Engineer: The target is 8-oxo-dGTP diphosphatase from Candidatus Roizmanbacteria.

Target sequence: MYEQYLIVYCLAAFIIDSKNRILIVKKSSSEQIDAGMWVVPGGKVHQDEHVVDALKREVKEEVGLSVVSFQWIGEDVFKNSGKYFHGAHFMCKVKSSKKIVLENKLEDFRWITKNEVDGFQIPKGIKRDILNVFKNYRLQ

Starting nanobody, numbered sequentially: QVQLQESGGGLVQAGGSLRLSCAVSGISFSGSSMYWYRQAPGKQRELVAIITKKGSIDYADSAKGRFTISRDNTKNTVYLQMDNLKPEDTAVYYCNALYNTLEYWGQGTQVTVSS

The two are predicted to dock like this:
């Protein structure tokens, strides 16, 4: 007899622009996870969807940008509402960062430098990975 | 022409209060998210407080409990009420607006807190 677990597969996109800034977005206070906090673009991987396709889809849907390159940089695991969430974290570059079109669940956005990170209310795991991207991927 | 004009800075004793104002013209104020930043001598510019175009408010840890950001869309003005001021709050305070993906900065106003 096999044991079964309910796992929600999701992703986060750490998008770097040509000025070595990372895109953060402010979630609505009505959201279930990280309500009102500054996070990076991301969402659920759908059934029958490859994670890279989900990455490109979520970035386009949430902020209107087109991913042209990506690298896996880690993961986060958490429990919410009786479900286990496994989030793949990707560092990304986009074709153009010029026009942001926010999905209606997102209240605002900002391109931030390393020195600005500590001023924003960002979940601990996402903040760690933002700082790691600045430390290890700045010149790439 | 877009203009962000800060006022209300000055010299104050530790424990005192100041209210900064930033009047905005040349863009839709109600469509702008407004920020206060500060820069102390020899340090990098740092975020202090945020009030988004939808009215949501955030504070940097250094400002929580002491500073209050607010906006008046009828006067196209954002405010920063700073209470219980400390010498480490000494800095140039800058108003910043994000409108339609573009950032606009004010000239800054000096705040000096004496011990």
């Amino acid at each position: 007899m096999y044991e079964q677990y309910l796992i929600v597969y999701c992703l986060a996109a750490f998008i770097i622009d040509s000025k070595n800034r990372i895109l953060i977005v402010k979630k609505s206070s009505s959201e279930q996870i990280d309500a009102g906090m500054w996070v990076v673009p991301g969402g659920k991987v759908h059934q029958d969807e490859h994670v890279v396709d989900a990455l490109k889809r979520e970035v386009k849907e949430e902020v209107g940008l087109s991913v042209v390159s990506f690298q896996w940089i880690g993961e986060d695991v958490f429990k919410n509402s009786g479900k286990y969430f496994h989030g793949a974290h990707f560092m990304c570059k986009v074709k153009s960062s010029k026009k942001i079109v926010l999905e209606n669940k997102l209240e605002d956005f900002r391109w931030i430098t390393k020195n600005e990170v500590d001023g924003f209310q960002i979940p601990k795991g996402i903040k760690r990975d933002i700082l790691n991207v600045f430390k290890n991927y700045r010149l790439q | 022409q877009v203009q962000l004009q800060e006022s209300g800075g000055g010299l104050v004793q530790a424990g005192g209060s100041l209210r900064l104002s930033c009047a905005v013209s040349g863009i839709s104020f109600s469509g702008s998210s407004m920020y206060w930043y500060r820069q102390a001598p020899g340090k990098q510019r740092e975020l202090v407080a945020i009030i988004t175009k939808k009215g949501s408010i955030d504070y940097a840890d250094s400002a929580k409990g002491r500073f209050t950001i607010s906006r008046d869309n009828t006067k196209n003005t954002v405010y920063l009420q700073m209470d219980n001021l400390k010498p480490e709050d000494t800095a140039v305070y800058y108003c910043n607006a994000l409108y339609n993906t573009l950032e606009y900065w004010g000239q800054g106003t000096q705040v000096t807190v004496s011990s």

Analyst: All structures and outcomes here are computed predictions, not experimental measurements.

Engineer: What does Tyr35Ser do in the binder's CDR1?

Analyst: Computed binding goes down. Tyr35 hydrogen-bonds to target Asp108 and rests against Arg110 on the same strand. The mutant has no reliable pose, but serine is probably too short to reach either.

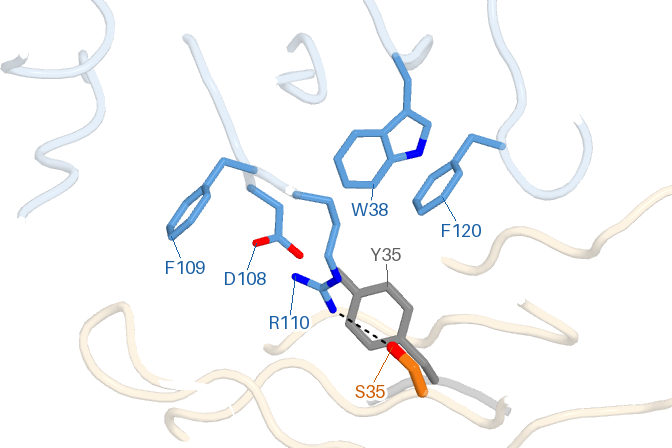
Tyr35Ser, with the old side chain gray, the new one orange, and target residues including Asp108 and Arg110 blue. Each close-up shows one of several predicted models, with close polar atoms joined by dashes; a bond that most other predictions lack is treated as absent in the text.

Engineer: And Tyr35Phe at the same position?

Analyst: It ranks worse than the starting sequence, and its placement is uncertain. Phenylalanine keeps the ring but lacks the hydroxyl, which suggests that the hydrogen bond to target Asp108 matters. Tyr35 stays.

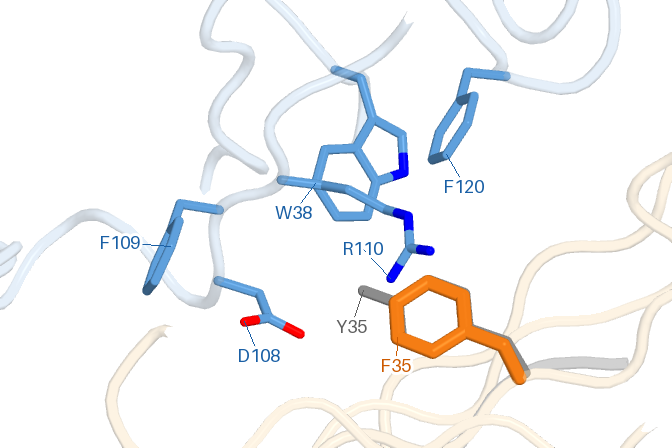
Tyr35Phe beside target Asp108, Arg110 and Phe120.

Engineer: How does Leu98His in CDR3 fare?

Analyst: Predicted binding is greatly improved, and this becomes the parent sequence. Leucine only leans on target Phe109. Histidine keeps that contact and adds hydrogen bonds to Asp108 and the Phe109 backbone, so its polar ring seems to suit this strand. Elsewhere, binder Gln44, Thr52 and Lys54 gain hydrogen bonds to target Asn115, Glu107 and the Asn104 backbone, respectively. Binder Tyr37 loses its packing against target Arg110, as does binder Thr101 against Phe109.

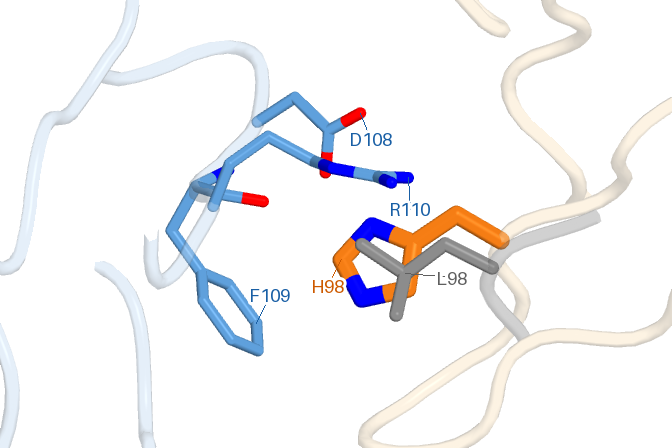
Leu98His with target Asp108, Phe109 and Arg110.

Engineer: What about Glu103Asp, also in CDR3?

Analyst: The calculation disfavors it, so the parent sequence stands. Either acid forms a salt bridge with target Arg110, and binder Thr101 even regains its contact with target Phe109. The contacts don't explain the decline.

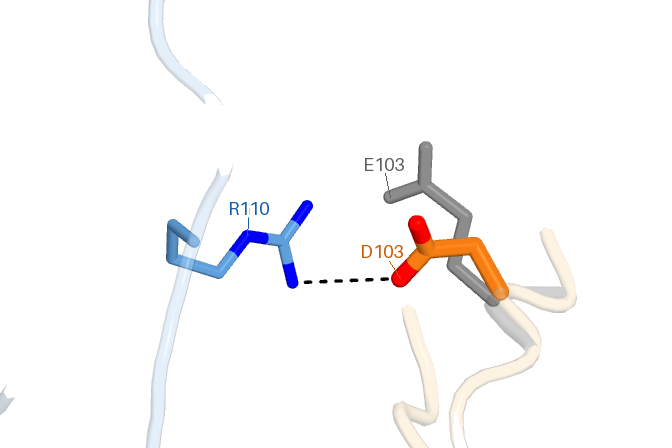
Glu103Asp next to target Arg110.

Engineer: What happens with Asn100Asp in the same loop?

Analyst: Predicted binding is reduced, and the change is dropped. Both residues merely graze target Phe109. The change adds a negative charge, but no contact shows why that would hurt.

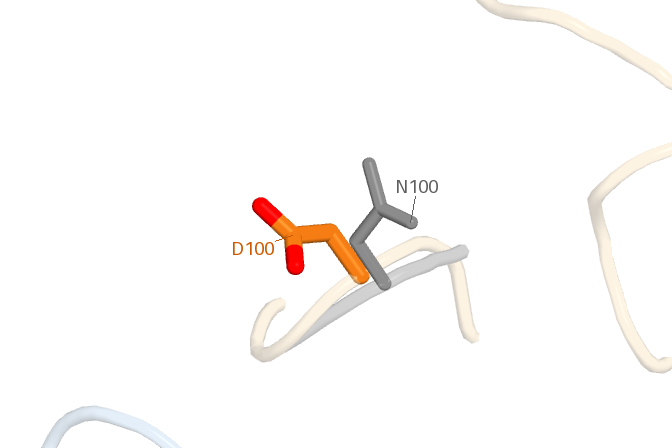
Asn100Asp, with no target residue close enough to draw.

Engineer: In CDR2, how does Ser56Leu do?

Analyst: It ranks far worse. Serine hydrogen-bonds to target Glu107, and with leucine the model cannot settle on a pose. A bulky hydrocarbon is presumably a poor neighbor for that carboxylate, having no hydrogen bond to offer. Ser56 remains.

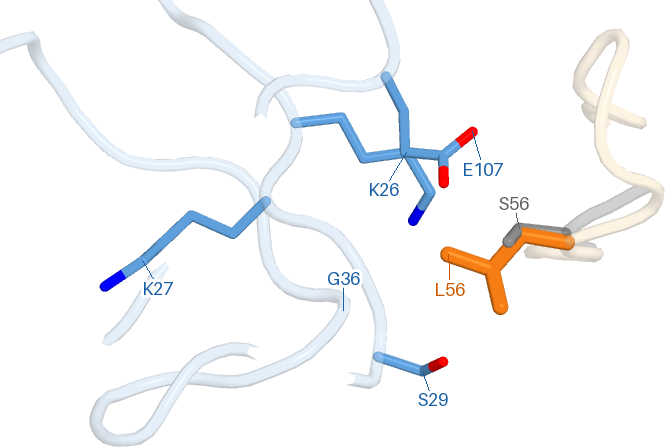
Ser56Leu near target Lys26, Ser29 and Glu107.

Engineer: And Asp58Phe, further along CDR2?

Analyst: Computed binding falls sharply, so Asp58 is retained. The aspartate makes a salt bridge with target Lys26 and a hydrogen bond with Trp38, both strand residues. Phenylalanine can form neither, which may be why no dependable complex emerges.

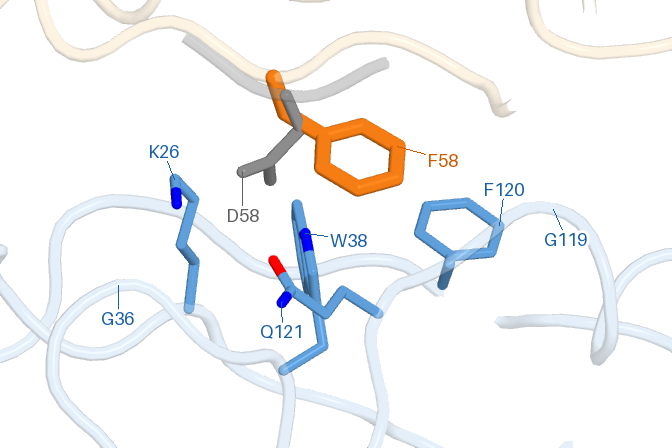
Asp58Phe with target Lys26, Trp38 and Phe120.

Engineer: Suppose Tyr35Lys in CDR1 is combined with Tyr59Phe in CDR2?

Analyst: By the model, that mutant is much less likely to bind, and neither change is kept. It has no trustworthy pose to inspect. Lysine removes the ring and hydroxyl that meet target Arg110 and Asp108. Binder Tyr59 hydrogen-bonds to target Gln121 through its backbone, which phenylalanine could still do. The earlier mutants cast suspicion on position 35, but this pair cannot separate the effects.

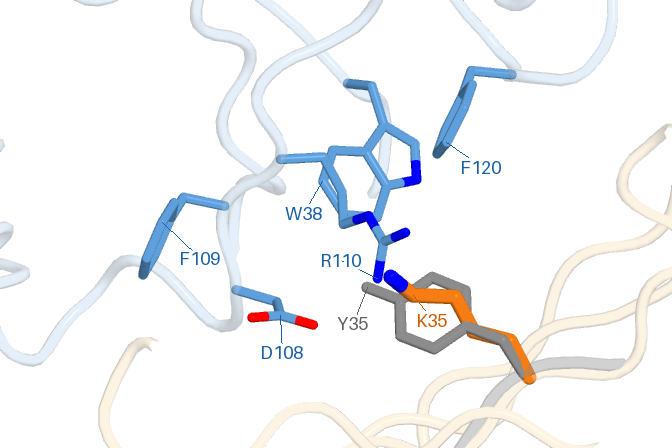
Tyr35Lys laid onto the parent sequence's pose, near target Asp108 and Arg110.

Engineer: What about Ile50Arg in CDR2 together with His98Arg in CDR3?

Analyst: The pair is strongly disfavored by the calculation and is set aside. In the parent sequence, Ile50 nestles against target Trp38 and Phe120, while His98 engages Asp108 and Phe109. The mutant cannot be placed with confidence. Long, charged arginines may fit poorly in these spaces, though either change could be responsible.

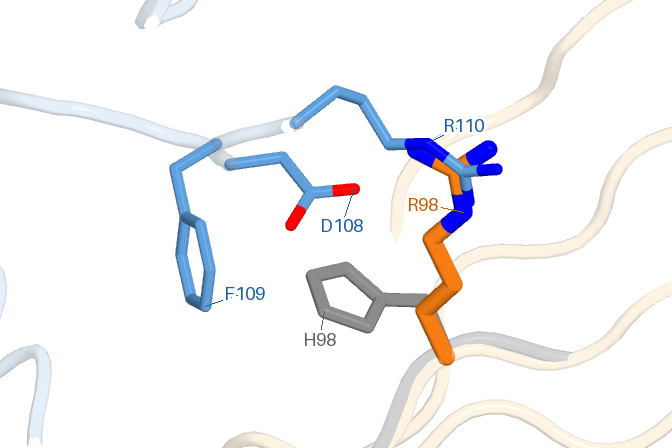
His98Arg laid onto the parent sequence's pose, with target Asp108, Phe109 and Arg110.

Engineer: How do Thr101Asn and Glu103Asp do together in CDR3?

Analyst: Computed binding goes up, and both enter the parent sequence. Thr101 only brushes target Lys98, Ile100 and Phe109. Asn101 hydrogen-bonds to the backbone of Ile100, in a target loop, and lies against Ile100 and Phe109. Asp103 preserves the salt bridge to target Arg110, and binder Asp61 gains a hydrogen bond to target Gln121. Since Glu103Asp alone ranks worse, the asparagine probably drives the gain, although it may depend on its partner.

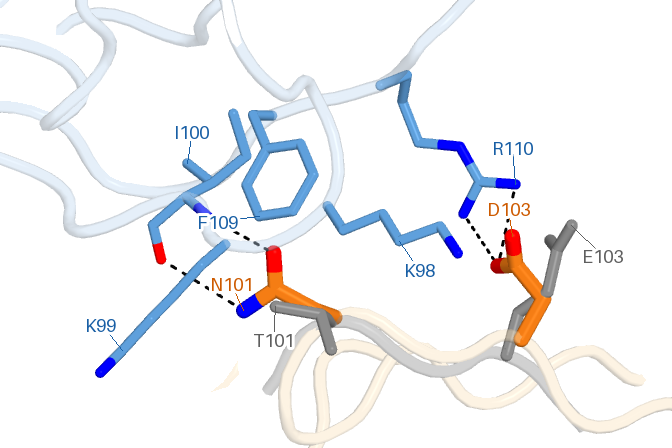
Thr101Asn and Glu103Asp with target Ile100, Phe109 and Arg110.

Engineer: What does Ser28Thr do in CDR1?

Analyst: It ranks better and is carried into the parent sequence. Threonine adds a methyl group, but neither residue touches the target consistently, so the interface offers no explanation.

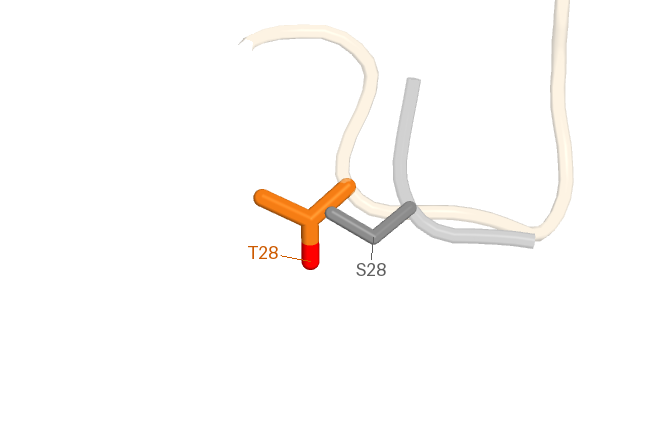
Ser28Thr, with no target residue near enough to show.

Engineer: And Lys54Asn in CDR2?

Analyst: Predicted binding is essentially unchanged, and Lys54 stays. Lysine hydrogen-bonds to the backbone of target Asn104, in a loop, and lies along Glu107. Asparagine keeps only the Glu107 contact, suggesting that the bond to the loop contributes little.

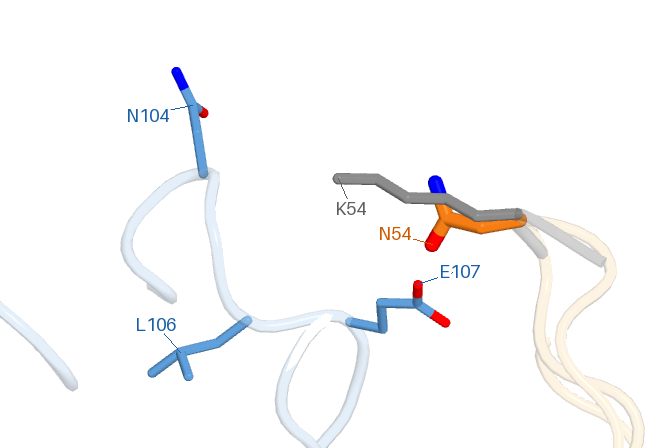
Lys54Asn beside target Asn104, Leu106 and Glu107.

Engineer: How does Asn101Ile in CDR3 compare?

Analyst: Predicted binding is greatly reduced, so Asn101 remains. Isoleucine still touches target Phe109, but both the packing against Ile100 and the hydrogen bond to its backbone disappear. The side chains are broadly similar in size, so the polar amide appears to be what this loop favors.

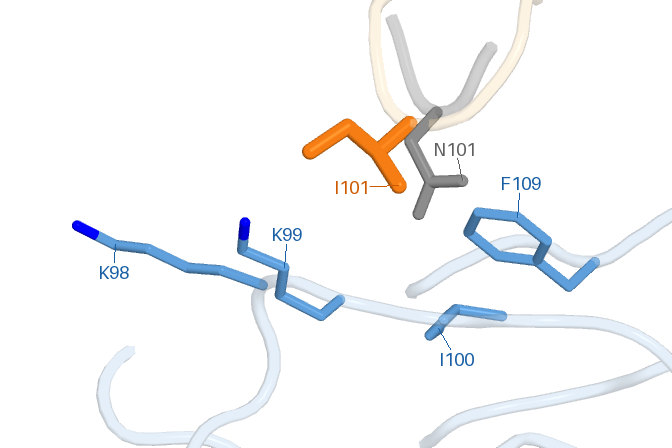
Asn101Ile with target Lys98, Ile100 and Phe109.

Engineer: What about Ser56Asn in CDR2?

Analyst: The model makes it less likely to bind, and serine is kept. Asparagine still hydrogen-bonds to target Glu107 and adds packing against it, so the contacts alone don't account for the loss. Taken with the leucine mutant, it hints that small size matters here as well as polarity.

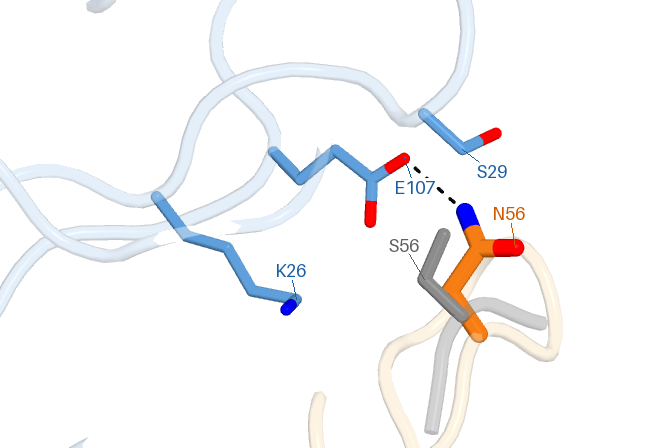
Ser56Asn near target Lys26, Ser29 and Glu107.

Engineer: And His98Phe in CDR3?

Analyst: Computed binding drops steeply, so His98 stays. In the current parent sequence, histidine hydrogen-bonds to target Asp108 and sits against Phe109. Phenylalanine contacts Phe109 and Arg110 but cannot make that bond. Binder Tyr35, Thr52 and Lys54 also lose their respective hydrogen bonds to target Asp108, Glu107 and the Asn104 backbone. Tyr35 gains packing against target Phe120, and Thr52 against Asp108, but this apparently cannot replace the polar network.

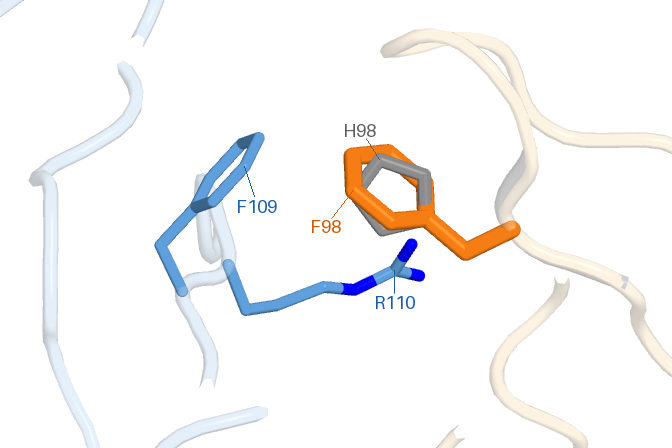
His98Phe with target Phe109 and Arg110, the old binder laid onto the new pose.

Engineer: Which design comes out best overall?

Analyst: The one carrying Ser28Thr, Leu98His, Thr101Asn and Glu103Asp. It ranks far better than the start, and its interface is predicted with confidence.

Its sequence is: QVQLQESGGGLVQAGGSLRLSCAVSGITFSGSSMYWYRQAPGKQRELVAIITKKGSIDYADSAKGRFTISRDNTKNTVYLQMDNLKPEDTAVYYCNAHYNNLDYWGQGTQVTVSS

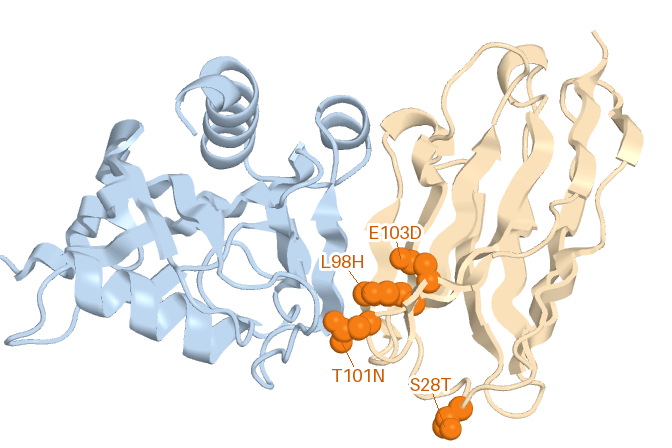
The whole final complex, with the target pale blue, the binder pale orange, and side chains that differ from the start as orange spheres.

Engineer: What does this target want from a binder?

Analyst: The predictions favor polar partners along the target strand from Glu107 to Arg110. Binder Thr52 and Ser56 hydrogen-bond to Glu107, while binder Ser33, Tyr35 and His98 do so to Asp108. The preferred side chains are small and polar at 56, and rings that can hydrogen-bond at 35 and 98. An amide at 101 reaches the backbone of target Ile100, and an acid at 103 pairs with Arg110.

Beside that strand, the favored design keeps an acid at 58 for target Lys26 and Trp38. Its hydrophobic Leu47 and Ile50 cover the target patch formed by Trp38, Gly119 and Phe120. Position 54 tolerates asparagine, and threonine is preferred at 28 for no visible reason.

The predictions argue most clearly against purely hydrophobic replacements for the hydrogen-bonding side chains at 35, 56, 58, 98 and 101, even when the shape is similar. They also disfavor serine at 35, asparagine at 56, aspartate at 100, and arginines at 50 and 98 together.